Side-chain changes in a minibinder against a Megasphaera DUF4125 protein

The target is a DUF4125 domain-containing protein from Megasphaera.

Target sequence: MTDLPTSKEDLIAKLIHMEWDMFTAVHNTAGRALCQDDKKTFLIMRTSQFMAWDVPTLCRYYCDVYDAKIHQHNLMTDKYGYMMETTHPAEYAAIKNELPAISMEKRQMIYQILRQQRHWLEATAGAYPNILRSGRPIRQSQAAKGDTAFETYTQGELMTYSIDTLNALWAHMQSLKAKGRNLNEEILQYTAKLYGLNGIAEL

Starting binder sequence: SQKRNLKMLLYFALSFFPESKYKKLKEKIQKIIDDDYTDEDLDEVISEFKKVGLGHFEIAGAISALKYLKEERKK

The two are predicted to dock like this:
Amino acid sequence: MTDLPTSKEDLIAKLIHMEWDMFTAVHNTAGRALCQDDKKTFLIMRTSQFMAWDVPTLCRYYCDVYDAKIHQHNLMTDKYGYMMETTHPAEYAAIKNELPAISMEKRQMIYQILRQQRHWLEATAGAYPNILRSGRPIRQSQAAKGDTAFETYTQGELMTYSIDTLNALWAHMQSLKAKGRNLNEEILQYTAKLYGLNGIAEL
Amino acid sequence: SQKRNLKMLLYFALSFFPESKYKKLKEKIQKIIDDDYTDEDLDEVISEFKKVGLGHFEIAGAISALKYLKEERKK
Repeated sequence: MTDLPTSKEDLIAKLIHMEWDMFTAVHNTAGRALCQDDKKTFLIMRTSQFMAWDVPTLCRYYCDVYDAKIHQHNLMTDKYGYMMETTHPAEYAAIKNELPAISMEKRQMIYQILRQQRHWLEATAGAYPNILRSGRPIRQSQAAKGDTAFETYTQGELMTYSIDTLNALWAHMQSLKAKGRNLNEEILQYTAKLYGLNGIAEL
Repeated sequence: SQKRNLKMLLYFALSFFPESKYKKLKEKIQKIIDDDYTDEDLDEVISEFKKVGLGHFEIAGAISALKYLKEERKK
């Protein structure tokens, strides 16, 4: 073989392995490895996102996930907890002290990333309306009380990232924007490819 | 704890489905959260989660968690 797998591919494989361990712990699926469809979906979705990220962002996120692993902290639990602040604030109040605090500066960076991701998702949905067939809205202002929009899910995930990862992700997003590219669309292109489909319209 | 994790996952699922389209489903999810549900409620929720389609791995994981809960109810 003239070309070995890139360091990006190794990095993604290690990331997904650690994230799978966190996912199975949260969803109590470790003893149910026979659920191959769950694993396949997880692998495809996480690979799709990571393939669309640049190496600097992946490296920073690897540090986040590894640090969480060695301190026995589960980032998947944090994500679900952060989302409850928006969707179920009374229930959130009971758990908020168990979640890492989010500084004002971090919230401002997340808001900036969300604005760009929301814009890209709106553009992608304009070209491929099938990605909204679930009825879930893009913006939280369009969601009924207690419902999540796409941006609410994304916000919960971003709240689990370190500021270093958020800064690297933002730089990557600005580079893509300068080139007329759309990160949301690129992730979905990878997803379609990994499922063996002929494009985003078939998702 | 496993019970807390399941409850958090079910609140995620509850928020995932828009009220305008899934009111009956959301009522059954709430019954499971409240620990006031039947085997039929559980089966219907699992069936509806399977209809969500590709790309929603948290819902796929929720199916596995609910199947585990179903097995635990049988003793």

All structures here, and the effects of all changes, are computed predictions rather than measurements.

The first design makes the change S20D in the binder's second helix, where the serine has no lasting contact with the target. The predicted outcome for binding is a decline, so the starting design stays. The variant cannot be placed on the target with confidence, and the contacts do not explain why.

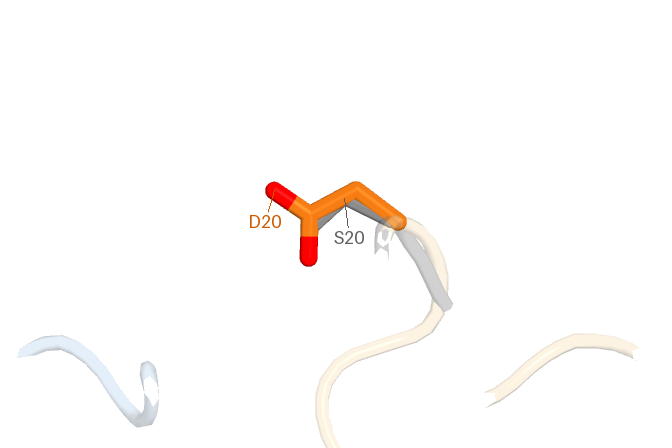
S20D overlaid on the earlier pose, with the old side chain gray and the new one orange; target residues, blue in other close-ups, are too distant to draw. The close-ups each come from a single predicted structure, whose polar contacts are dashed; a bond that most other predictions lack is treated as absent in the text.

H56S changes a binder loop residue that only grazes the target's T41. Its predicted effect on binding, judged against the best design so far, is neutral, and it is not kept. Serine grazes the same residue, which suggests that the histidine ring adds little.

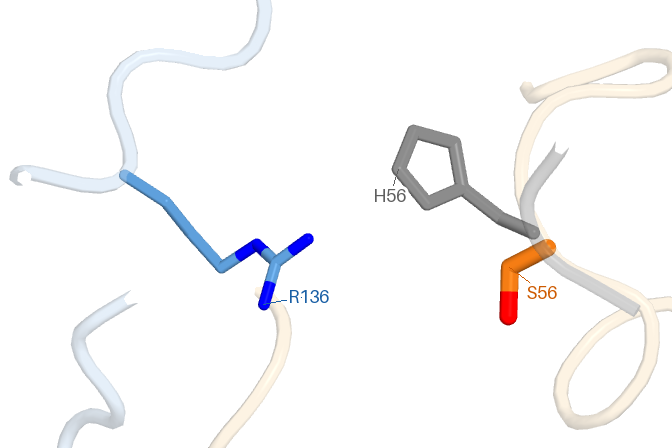
H56S, with target residue R136.

Y11E+E19D alters two binder positions. Y11, in the first helix, rests against the target's M84, H88 and E91, while E19, in the second, makes a backbone hydrogen bond to the target's D147. This design is predicted to be a weaker binder and is set aside. No reliable bound structure emerges. Replacing an aromatic ring with a negative charge beside the target's E91 is a plausible cause, though the two changes cannot be separated.

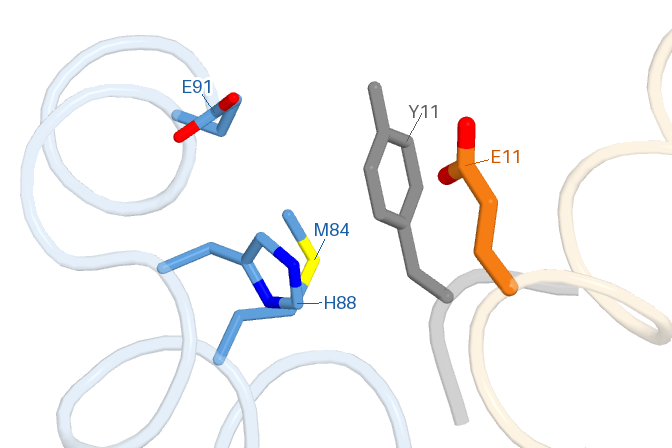
Y11E, with target residues M84, H88 and E91.

Next comes N5D+E58Y. The binder's N5, in the first helix, lies against the target's V26. Its E58, in the fourth, forms a salt bridge with the target's K79, touches Y80 and Y153, and hydrogen-bonds to Y153. There is reason to expect that the pair makes binding weaker, and it is dropped. The binder's placement becomes uncertain, perhaps because the target's lysine loses its charged partner, although N5D may contribute.

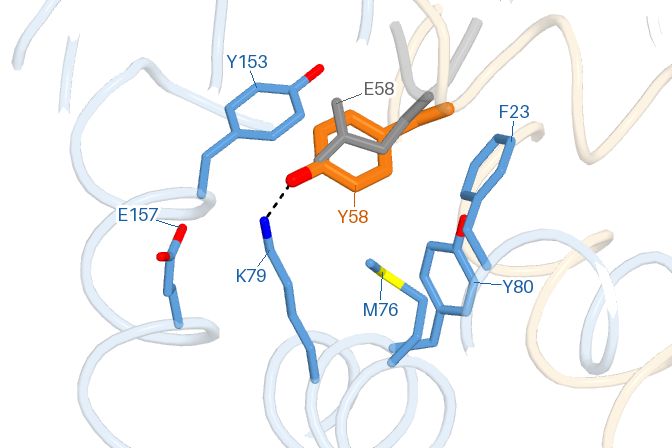
E58Y, with target residues F23, M76, K79, Y80, Y153 and E157.

Two changes are made to the binder's fourth helix: E58D+S64G. E58 holds the target's K79, Y80 and Y153, whereas S64 has no consistent partner. The predicted outcome is a large improvement, and this becomes the best design so far. D58 keeps the salt bridge and now hydrogen-bonds to both target tyrosines, while G64 brushes the target's H27. The shorter acid may position its carboxylate better, and glycine may allow a closer approach, but neither can be credited alone.

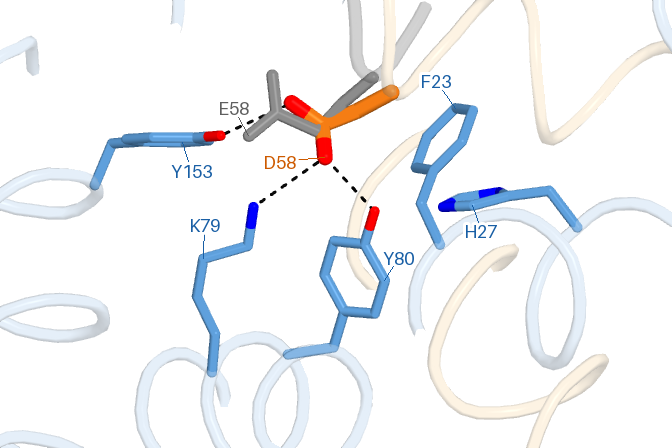
E58D, with target residues F23, H27, K79, Y80 and Y153.

D58P replaces that aspartate, the partner of the target's K79, Y80 and Y153. Its computed effect on binding is a large reduction, so D58 stays. The variant finds no convincing position on the target. Proline cannot make the carboxylate's salt bridge or hydrogen bonds, and it also constrains the backbone; either could explain the loss.

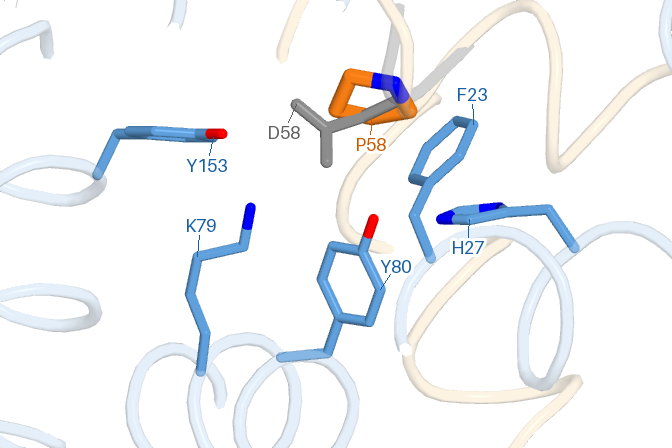
D58P overlaid on the earlier pose, with target residues F23, H27, K79, Y80 and Y153.

In the best design so far, the binder's first-helix M8 touches the target's T77 and I95, and its fourth-helix Y68 touches the target's A30. The variant M8A+Y68F is predicted to be about as effective a binder, and is not carried forward. A8 now meets the target's Y80, and F68 the target's N28. Neither the long methionine nor the tyrosine hydroxyl seems essential, unless their effects cancel.

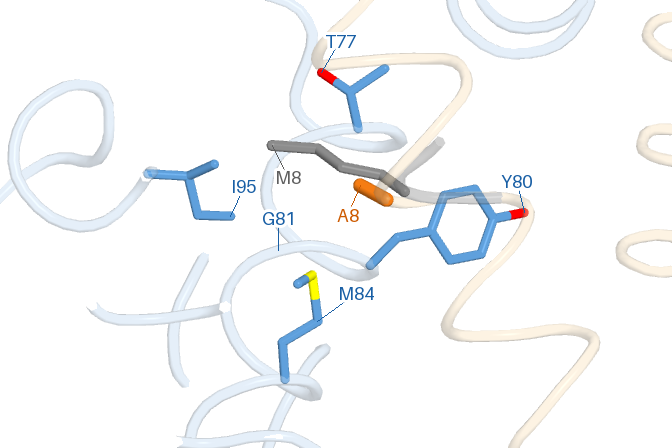
M8A, with target residues T77, Y80, G81, M84 and I95.

F16D+G61I changes the binder's first-helix F16, which leans on the target's R136, and its fourth-helix G61, which just reaches the target's F23 and H27. Binding is expected to become much weaker, and the pair is discarded. There is no dependable structure to inspect. A branched isoleucine may not fit where glycine sat, and losing the ring against the arginine may also be costly.

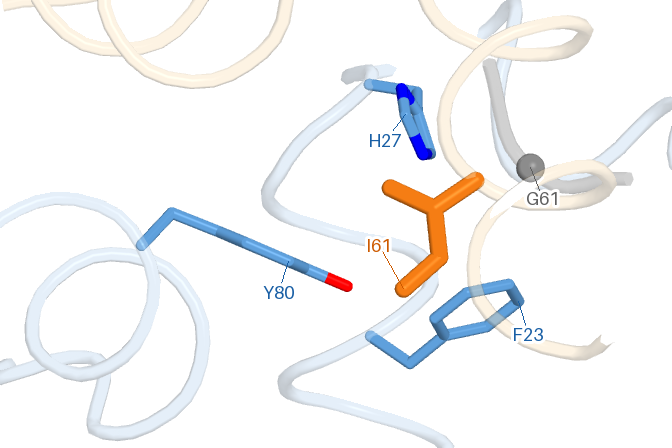
G61I, with target residues F23, H27 and Y80.

The change L54N is made in a binder loop, where the leucine currently has a backbone hydrogen bond to the target's T41. The modelled outcome is an improvement, so N54 joins D58 and G64 in the best design so far. The asparagine has no persistent target contact, leaving the gain unexplained by the interface. A polar residue may simply suit this loop better.

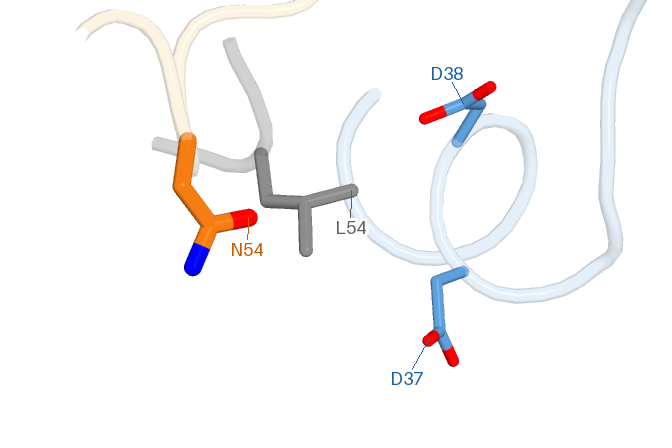
L54N, with target residues D37 and D38.

N5Y+P18Y introduces two tyrosines. The binder's N5 now only skims the target's V26 and T77, while P18, in the loop after the first helix, sits against the target's G135 and R136. The predicted effect is a large reduction in binding, and neither change is kept. Y5 lies against the target's V26, T77 and Y80, and Y18 hydrogen-bonds to the target's backbone at S134 and R136. However, the binder's E19 loses its bond to the target's D147, and the binder's F57 loses contact with the target's R46. The bulky rings may gain local contacts by disturbing the wider fit.

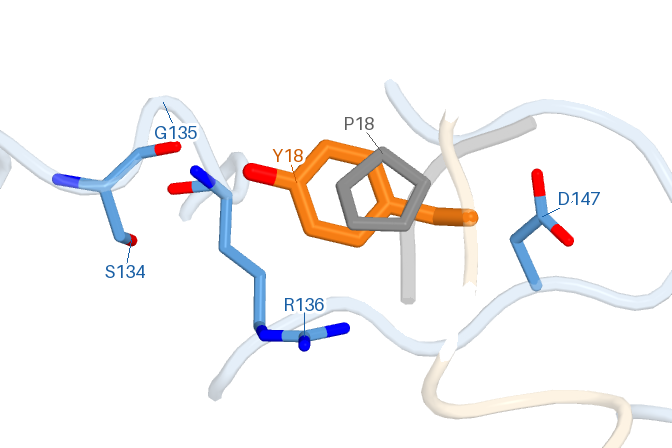
P18Y, with target residues S134, G135, R136 and D147.

F16Y+D58I adds a hydroxyl to the ring beside the target's R136 and replaces the acid that engages the target's K79, Y80 and Y153. This design is predicted to be a far weaker binder and is left behind. Its bound arrangement is uncertain. Losing the carboxylate is the likely cause, consistent with D58P, but F16Y is not tested alone.

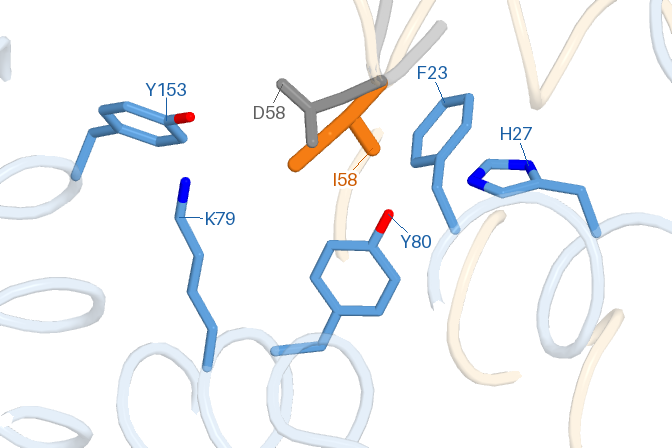
D58I, with target residues F23, H27, K79, Y80 and Y153.

A62V enlarges a residue in the binder's fourth helix that lightly touches the target's H27. There is reason to expect stronger binding, and V62 enters the best design so far. Valine touches the histidine just as lightly, but contacts appear elsewhere: the binder's Q2, L9 and Y68 reach the target's N28, V26 and R32, respectively. The benefit may be indirect, through a small adjustment in how the helices sit.

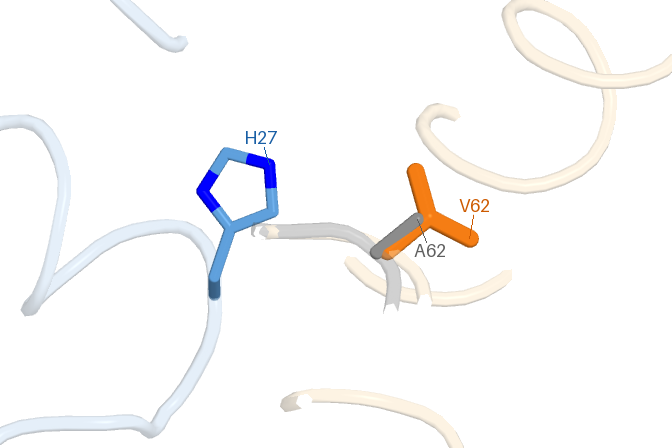
A62V, with target residue H27.

The change L9E is made in the binder's first helix, where leucine nestles against the target's V26, H27 and Y80. The predicted outcome is a decline, so leucine stays. Glutamate keeps these neighbours and adds a hydrogen bond to the histidine, while the binder's S15 loses a backbone bond to the target's T148, among other shifts. The new bond probably does not repay the cost of partly burying a charge.

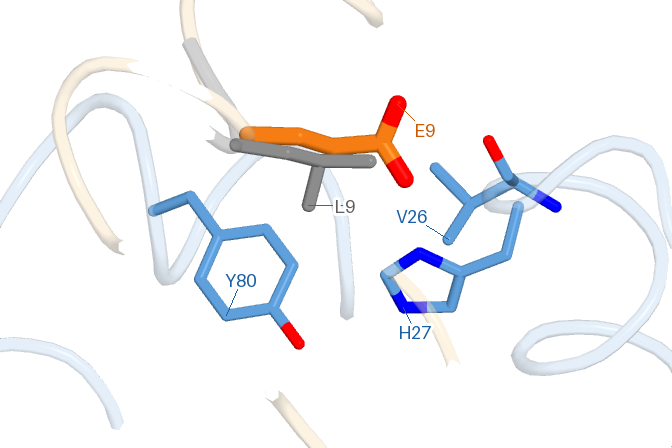
L9E, with target residues V26, H27 and Y80.

F12Y adds a hydroxyl to a ring in the binder's first helix that presses against the target's Y80, M83 and Y153. The computed effect on binding is a reduction, and F12 is retained. Tyrosine has the same partners, but the binder's P18 loses the target's G135 and R136, and the binder's F57 loses the target's R46. This largely nonpolar site may accept a hydroxyl only by shifting the binder.

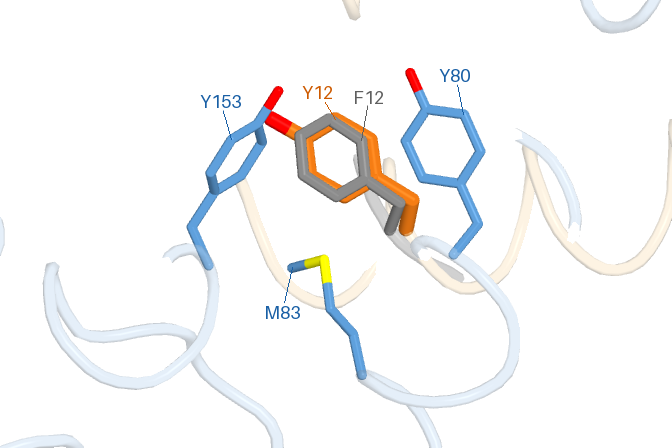
F12Y, with target residues Y80, M83 and Y153.

M8R replaces the binder methionine that now lies along the target's T77, Y80 and G81. This variant is predicted to bind about equally well, and is not adopted. Arginine forms a salt bridge with the target's E98 and a hydrogen bond to the backbone of its T77, while the binder's Q2 and P18 lose contacts. Gains and losses may balance at what appears to be a tolerant position.

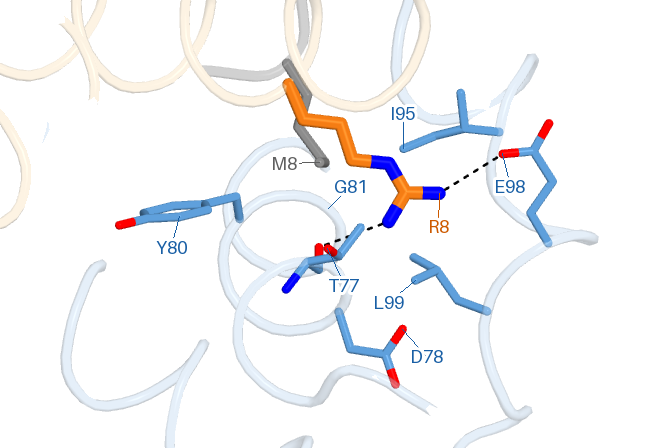
M8R, with target residues T77, D78, Y80, G81, I95, E98 and L99.

The best design overall carries L54N+E58D+A62V+S64G. Its interface is modelled with confidence, and it is predicted to bind far better than the starting design.

Final binder sequence: SQKRNLKMLLYFALSFFPESKYKKLKEKIQKIIDDDYTDEDLDEVISEFKKVGNGHFDIAGVIGALKYLKEERKK

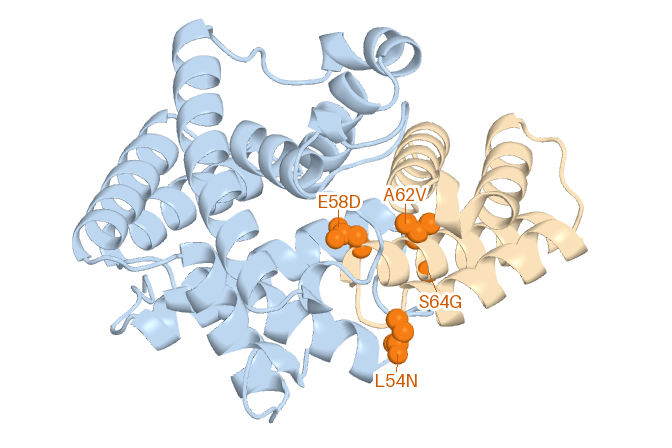
The final complex, with the target pale blue, the binder pale orange and the side chains that differ from the start as orange spheres.

The predictions favor a binder that meets this target mainly through its first and fourth helices. The clearest preference is for an acid at binder position 58, facing the target's K79, Y80 and Y153, with aspartate alongside G64 the best combination tried. In the first helix they favor nonpolar side chains at 9 and 12, leucine over glutamate and phenylalanine over tyrosine. They also favor valine at 62 and asparagine at 54, apparently for indirect reasons. Aromatic rings at 11 and 16 and glycine at 61 look worth keeping, though that evidence comes from paired changes.

The modelled interface also rests on positions never varied: the binder's F57 against the target's F23, F42, M45 and R46, the binder's S15 backbone against the target's T148, and salt bridges from the binder's R4, K26 and E71 to the target's E98, D147 and R32. Binder positions 8 and 56 appear tolerant. The predictions disfavor removing the acid at 58, adding one at 9 or 20, and placing tyrosines at both 5 and 18, where extra local contacts come with losses elsewhere.